# Mutating a helical minibinder against a DUF2771 protein

The surface this binder covers is a patch of strands and neighboring loops on a DUF2771 domain-containing protein from an Actinomycetota bacterium, where oily side chains lie among polar and charged ones. The binder, a 74-residue miniprotein, meets it with its first and third helices. Every structure and binding outcome here comes from a computer model, and none is a laboratory measurement.

Target sequence: MKKMAGVVLAVAATAALASCEKPPPGVTVFTGTTSERLAPTCFSWDGQIDPQQCLNDAAQKAASGQTARLSVVPENVVGISVDPAIAEQGWYPSIAGQRLSQEEITETYFRFSFPRVPANPQGYPLAIISEGEQKGVWAVRMDVQGG

Starting binder: SEINETLADILIVIFLYKGMADKQGDEKRIKFAEKIFKELNKALKEKDPKKKLKMLKKILKELRKDYEKFLAEQ

This is the structural model for those sequences.
Amino acid sequence: MKKMAGVVLAVAATAALASCEKPPPGVTVFTGTTSERLAPTCFSWDGQIDPQQCLNDAAQKAASGQTARLSVVPENVVGISVDPAIAEQGWYPSIAGQRLSQEEITETYFRFSFPRVPANPQGYPLAIISEGEQKGVWAVRMDVQGG
Amino acid sequence: SEINETLADILIVIFLYKGMADKQGDEKRIKFAEKIFKELNKALKEKDPKKKLKMLKKILKELRKDYEKFLAEQ
Repeated sequence: MKKMAGVVLAVAATAALASCEKPPPGVTVFTGTTSERLAPTCFSWDGQIDPQQCLNDAAQKAASGQTARLSVVPENVVGISVDPAIAEQGWYPSIAGQRLSQEEITETYFRFSFPRVPANPQGYPLAIISEGEQKGVWAVRMDVQGG
Repeated sequence: SEINETLADILIVIFLYKGMADKQGDEKRIKFAEKIFKELNKALKEKDPKKKLKMLKKILKELRKDYEKFLAEQ
């Protein structure tokens, strides 16, 4: 006589493994010992997005606290790592609308030094933009530590 | 590359610097920003990568020095 329905908890794990959809590529931003893996604000495998509208959407989400956050210390290095699919298309970083490179980056890594900045309780948005055949925007709000 | 990273550091600081100078109508600092852009353009035309990097690092140091003064005035 078995009363144990025993079964039980394996079901959730099995269902998760059944997912076959290809995720969009991601971006990891990091400084010191903290990091954030970013899902895109917008992404299209066949370029069917408007990057400028996506940047506007990302800026609105950052201002309302609806985006990922990275806690930064002034004068520390901020690193950006992109999945290979993004590097193959070319990409560039931008802070508050200021593009940080003249040419698109085709490596998987880039870094910059975060300066001391005027006080801004809404932080400083960092965006990663790719505008090749695939298009995407990844965004994070950089909040300054030690107010 | 170290050249590209130094350039990014210059671009971030000059953007903040010029934004502050323009907002306040600080004519001397607006002219200083114009000088920095001219120096940057000259450095970017340099074909020797060692000399280019040296020129960029000098620009960044000069820019940071006055940026720190400017920021402290805020």

Each variant is built on the best design so far, called the baseline, and compared with it. Mutations always refer to the binder.

## L16A and L71K

Q: Do L16A and L71K leave predicted binding unchanged?

A: No, it goes down. Binder Leu16, on helix 1, only grazes target Pro115 and Val117, while Leu71, on helix 3, rests against the target loop of Arg116, Val117 and Pro118. The model cannot place this variant with confidence. Both mutations remove nonpolar bulk facing that loop, so either could be responsible.

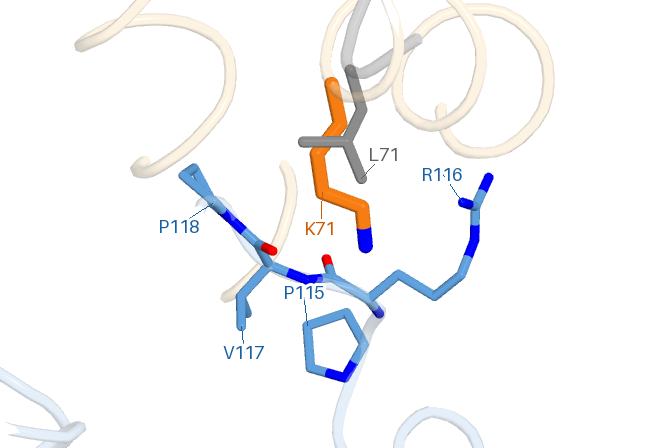
L71K overlaid on the baseline pose near Pro115 to Pro118, with the old side chain gray, the new one orange and target residues blue. Only one of the repeated predictions is pictured each time, with dashes for its possible hydrogen bonds; the text counts only contacts that most of the models share.

## A8T and L71N

Q: Going by the prediction, are A8T and L71N something I'd regret ordering?

A: Probably; predicted binding gets worse. Binder Ala8, on helix 1, sits against target Phe110. Threonine adds a branch and a hydroxyl there, while asparagine makes position 71 polar. No reliable pose emerges, and the two effects cannot be separated.

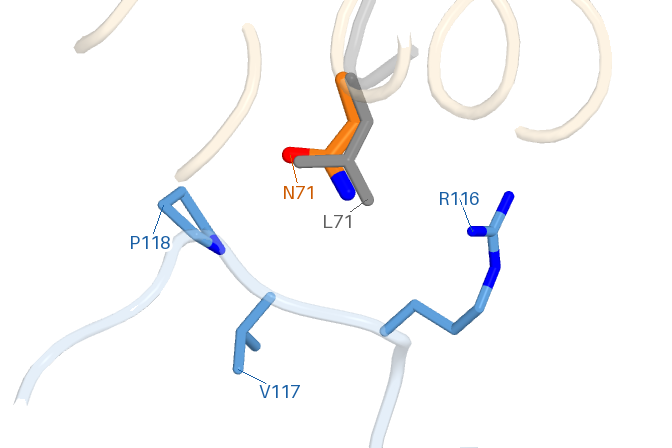
L71N overlaid on the baseline pose beside target Arg116, Val117 and Pro118.

## A8L

Q: So if I introduce A8L alone, does predicted binding go down?

A: Yes, it drops, and the binder's placement becomes uncertain. Leucine is nonpolar like alanine but much larger. The likely lesson is that the helix lies too close to target Phe110 to fit the extra bulk.

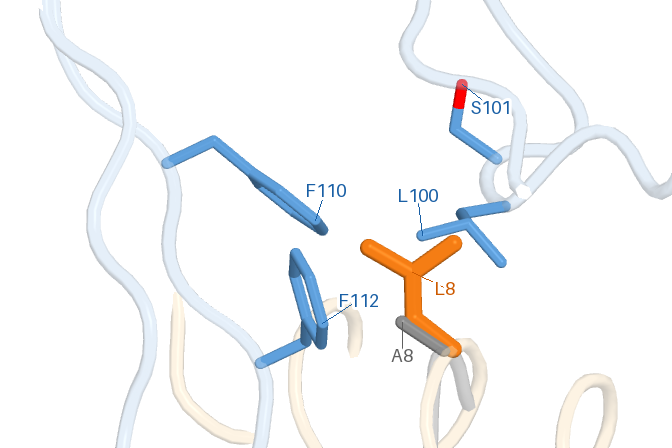
A8L overlaid on the baseline pose among target Leu100, Phe110 and Phe112.

## M20Q

Q: What's the model's binding verdict on M20Q?

A: Unfavorable: weaker predicted binding. Binder Met20, on helix 1, leans on target Pro118; with glutamine, no dependable complex is found. The side chains are similar in length, but an amide is probably a poorer partner for proline's hydrocarbon ring.

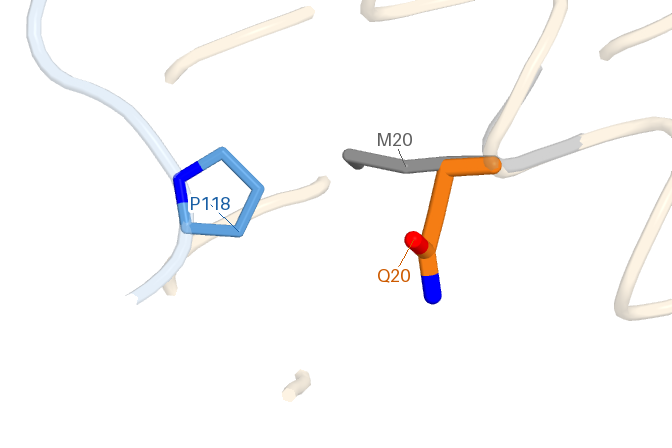
M20Q overlaid on the baseline pose next to target Pro118.

## I12H

Q: Does I12H leave modelled binding as it is?

A: No, it falls. Binder Ile12, on helix 1, nestles among target Ile95, Leu100, Phe112 and Pro115. Histidine brings a flat, polar ring into these oily surroundings, plausibly a mismatch in both shape and chemistry, and the model settles on no clear pose.

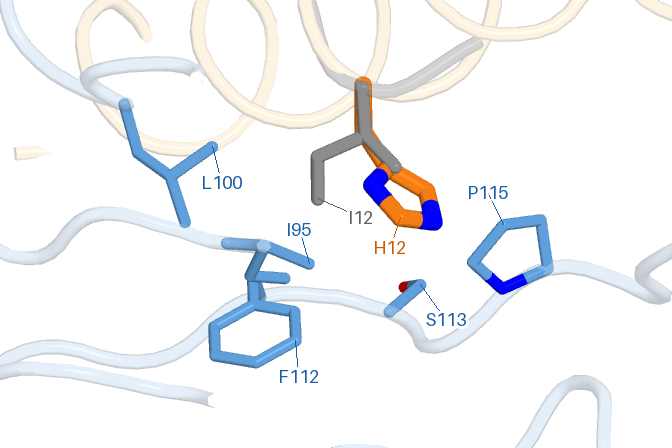
I12H overlaid on the baseline pose among target Ile95, Leu100, Phe112 and Pro115.

## D9Q and E68M

Q: Would I regret ordering D9Q with E68M, as far as predicted binding goes?

A: Probably; it gets worse. Binder Asp9, on helix 1, hydrogen-bonds to the backbone of target Ser113, and Glu68, on helix 3, forms a salt bridge with target Arg116. Methionine cannot make that bridge, and glutamine changes the reach and charge at position 9. The docking is unreliable, and either mutation could be the cause.

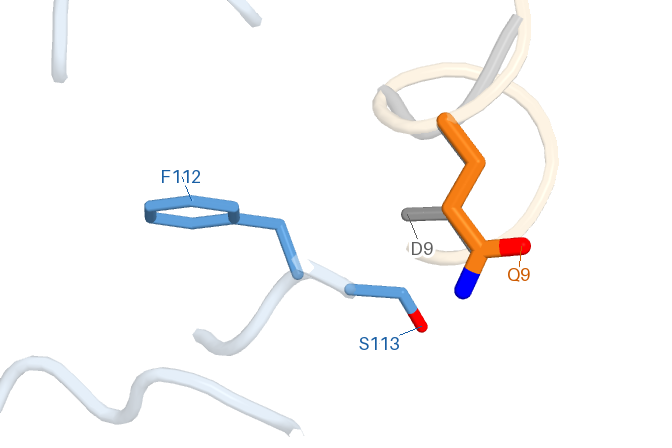
D9Q overlaid on the baseline pose beside target Phe112 and Ser113.

## L71E

Q: If I introduce L71E, is binding predicted to go down?

A: Yes, it declines. Glutamate could in principle pair with target Arg116, but no convincing pose supports that. Leucine's nonpolar contact with target Val117 and Pro118 seems worth more, especially as binder Glu68 already serves the arginine.

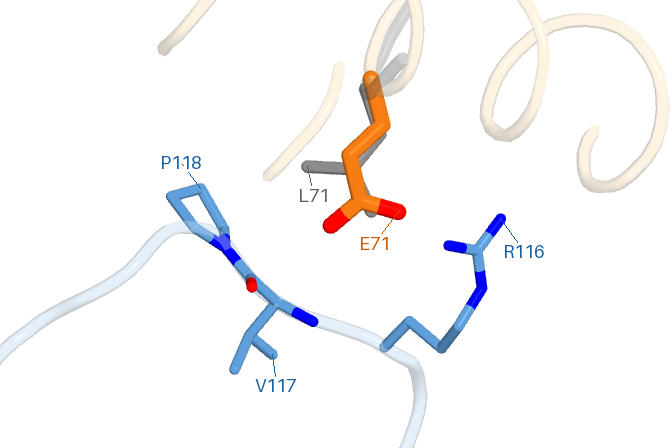
L71E overlaid on the baseline pose facing target Arg116, Val117 and Pro118.

## A8S

Q: What's the computed verdict on A8S?

A: Unfavorable: binding is expected to weaken, and the pose is in doubt. Serine is barely larger than alanine, so size alone is an unlikely explanation. Taken with A8L, this suggests that the spot against target Phe110 wants something both small and nonpolar.

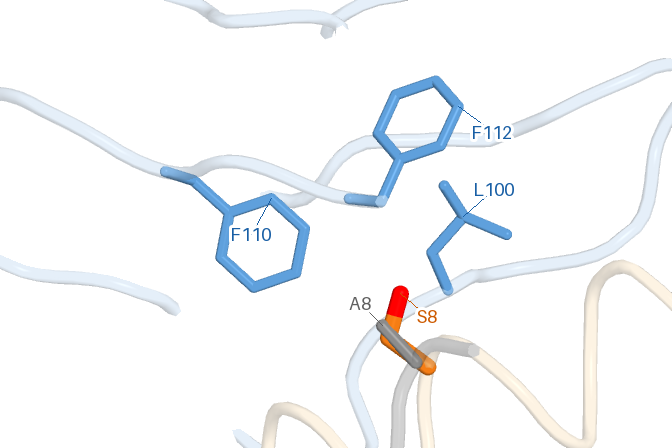
A8S with target Leu100, Phe110 and Phe112.

## A8K and D9S

Q: Does predicted binding stay the same with A8K and D9S?

A: No, it goes down. Lysine puts a long, charged chain where alanine meets target Phe110, and serine removes the carboxylate that bonds to the backbone of target Ser113. The model finds no trustworthy arrangement. The loss fits the other results at position 8, but D9S may contribute too.

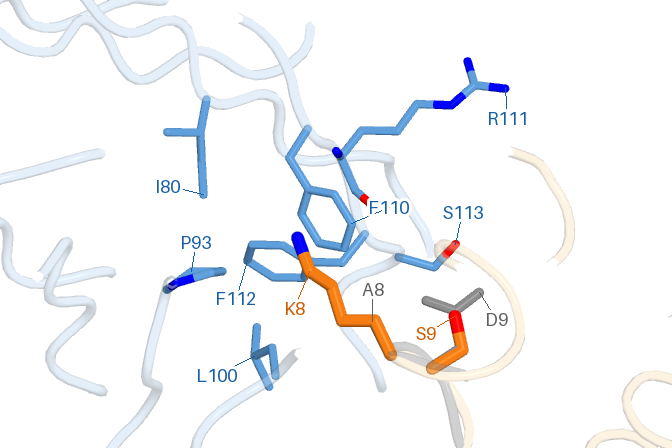
A8K and D9S overlaid on the baseline pose near target Leu100 and Phe110 to Ser113.

## N4F

Q: On predicted binding, is N4F an order I'd regret?

A: Probably; it comes out weaker. Binder Asn4, near the start of helix 1, only brushes target Phe110. A second aromatic ring might be expected to pack there, yet the variant has no well-defined pose. The contacts do not explain why.

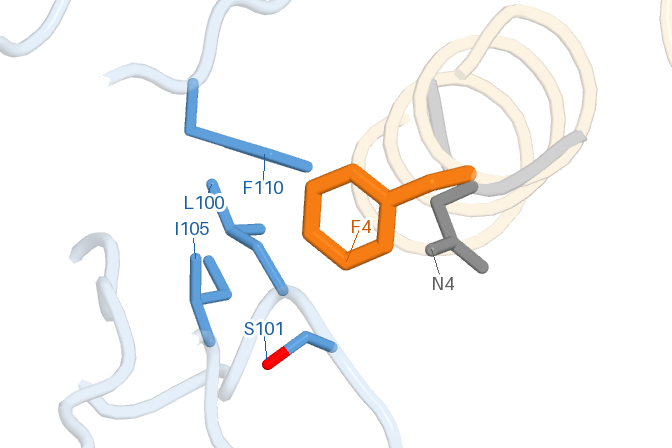
N4F overlaid on the baseline pose near target Leu100, Ile105 and Phe110.

## I12Y

Q: So if I put in I12Y, does modelled binding drop?

A: Yes, it does, and the model is unsure where the binder sits. Tyrosine is larger than isoleucine and ends in a hydroxyl. As with histidine, a ring carrying a polar group seems ill suited to the hollow lined by target Ile95, Leu100, Phe112 and Pro115.

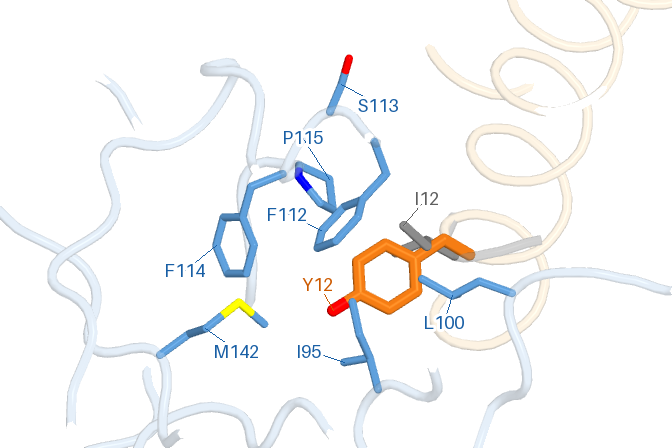
I12Y overlaid on the baseline pose among target Ile95, Leu100, Phe112, Phe114 and Pro115.

## L71R

Q: What's the predicted binding verdict on L71R?

A: Unfavorable: weaker binding, with no firm placement. Arginine brings a positive charge close to target Arg116, but repulsion cannot be the general explanation here, since glutamate also loses. More likely, both give up leucine's nonpolar fit against the target loop. The starting design remains the baseline.

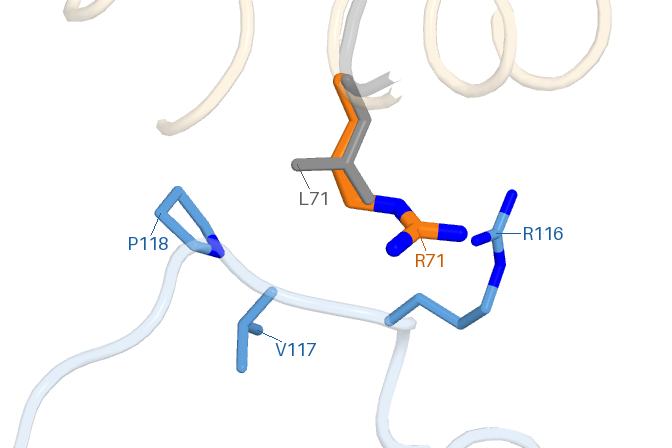
L71R overlaid on the baseline pose beside target Arg116, Val117 and Pro118.

## N4R

Q: Does N4R leave predicted binding unchanged?

A: No, it goes up by a large margin. Where asparagine only skims target Phe110, arginine packs against the ring and forms a salt bridge with target Glu107. Its long stem and charged tip appear to suit both neighbors, and phenylalanine could not have supplied the charge. N4R joins the baseline.

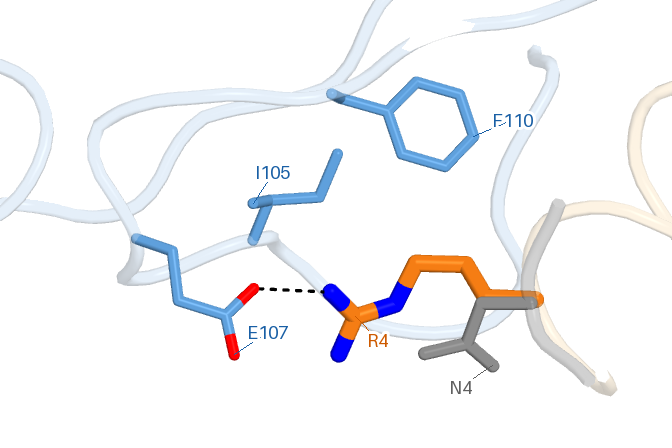
N4R with target Ile105, Glu107 and Phe110.

## L7I

Q: Judging by the model, would I regret ordering L7I?

A: Not really; predicted binding is about the same. Binder Leu7, on helix 1, lies against target Gln102, whereas isoleucine makes only glancing contact with Leu100 and Gln102. That packing apparently contributes little. The baseline keeps leucine.

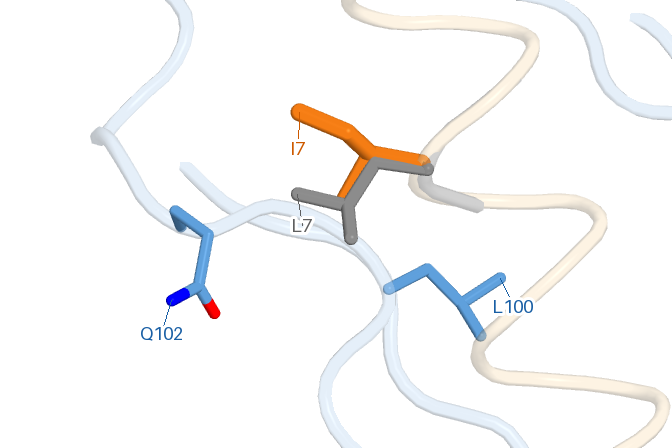
L7I with target Leu100 and Gln102.

## E5F

Q: If I introduce E5F, does computed binding go down?

A: No, it goes up. Binder Glu5, on helix 1, packs against target Arg111 and forms a salt bridge with it. Phenylalanine gives up the bridge but spreads across the strand residues Tyr109, Phe110 and Arg111.

The broader contact probably outweighs the charge pair, even though binder Arg4 stops packing on target Phe110 and binder Leu7 on target Gln102. The baseline now carries N4R and E5F.

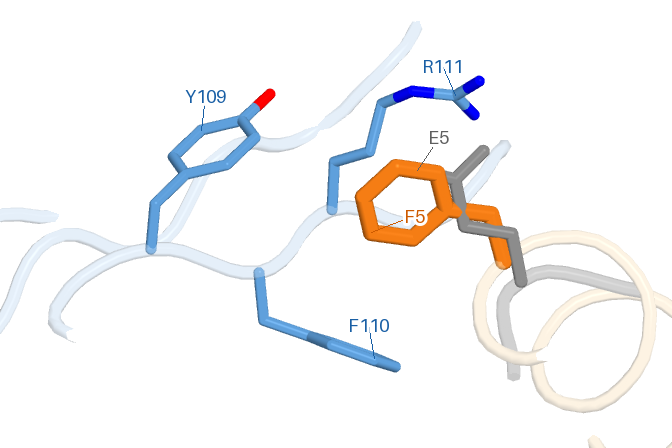
E5F with target Tyr109, Phe110 and Arg111.

## F5Q

Q: What's the model's verdict on F5Q?

A: Unfavorable: weaker predicted binding. Glutamine hydrogen-bonds to target Arg111 and packs against it, and binder Arg4 regains its contact with target Phe110. But position 5 no longer covers Tyr109 and Phe110, which seems to matter more. Phe5 stays.

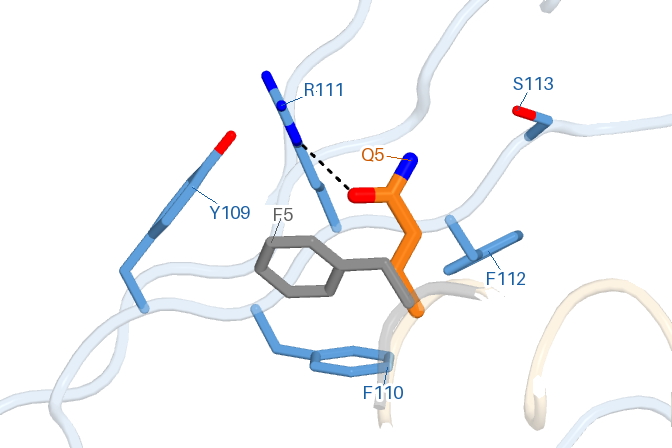
F5Q along the target strand from Tyr109 to Ser113.

## F5N and L11F

Q: Do F5N and L11F leave modelled binding where it is?

A: No, it falls sharply. Asparagine scarcely reaches target Phe110 and Arg111, although binder Arg4 again packs on Phe110. Binder Leu11, on helix 1, contacts target Leu100, and phenylalanine extends that contact to Gln98 and Ser101.

Losing the ring at position 5 is a plausible cause, given F5Q, but L11F is not tested alone and its effect is unknown. Neither mutation is kept.

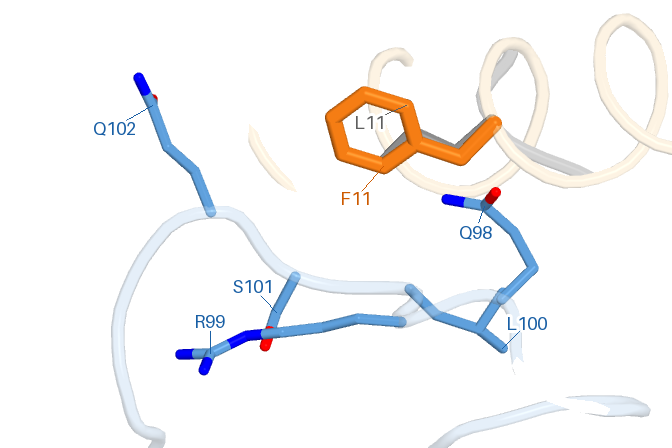
L11F beside the target loop from Gln98 to Gln102.

## I12L and F37E

Q: Are I12L and F37E something I'd regret ordering, on predicted binding?

A: No, together they improve it. Binder Leu12 keeps isoleucine's contacts with target Ile95, Phe112 and Pro115 but not Leu100, and binder Leu16 now packs on Pro115. Position 37, on helix 2, has no consistent target contact as either phenylalanine or glutamate.

Unlike histidine and tyrosine, leucine keeps position 12 aliphatic, and its different branching may let the helix settle closer to Pro115. F37E could also act indirectly, so the gain belongs to the pair. Both are carried forward.

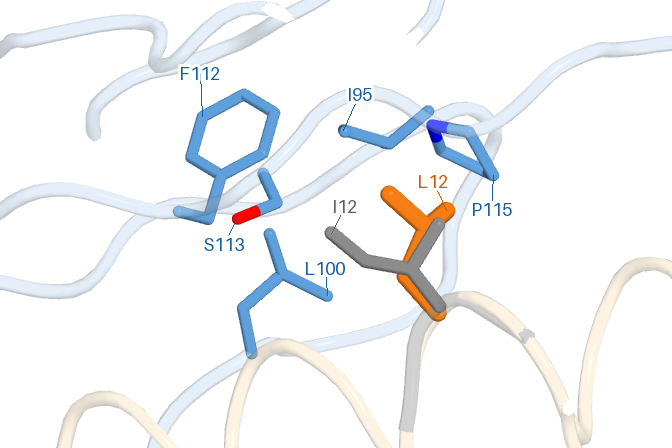
I12L with target Ile95, Leu100, Phe112, Ser113 and Pro115.

## The resulting design

The best design combines N4R, E5F, I12L and F37E. It is predicted to bind far better than the start, and its interface is modelled with confidence.

Final binder: SEIRFTLADILLVIFLYKGMADKQGDEKRIKFAEKIEKELNKALKEKDPKKKLKMLKKILKELRKDYEKFLAEQ

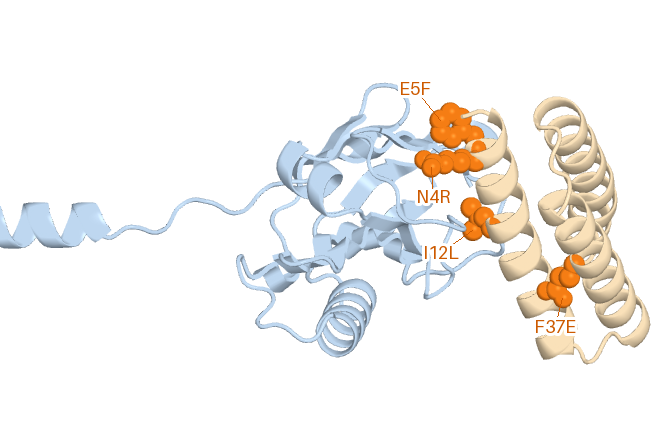
The whole final complex, with the target pale blue, the binder pale orange and the side chains that differ from the start as orange spheres.

## What this target wants

The predictions favor a largely nonpolar face on binder helix 1. Position 5 does best with an aromatic ring across target Tyr109, Phe110 and Arg111. Position 8 favors alanine against Leu100 and Phe110, and position 12 a branched aliphatic side chain among Ile95, Phe112 and Pro115. At the edge, they strongly favor arginine at position 4, within reach of target Glu107.

The target loop from Pro115 to Pro118 is best met by nonpolar side chains, notably binder Met20 and Leu71, with Leu16 alongside. Polar contacts persist from binder Asp9 to target Ser113, and from binder Tyr67 and Glu68 to target Arg116. Their individual worth is untested, and Glu68 also sits near the like charge of target Glu75.

The predictions argue against phenylalanine at position 4, polar residues at 5, larger or polar ones at 8, polar rings at 12, glutamine at 20 and charge at 71. Here an available salt bridge is not automatically the best choice: the model rewards one at position 4 but prefers broad packing right next door.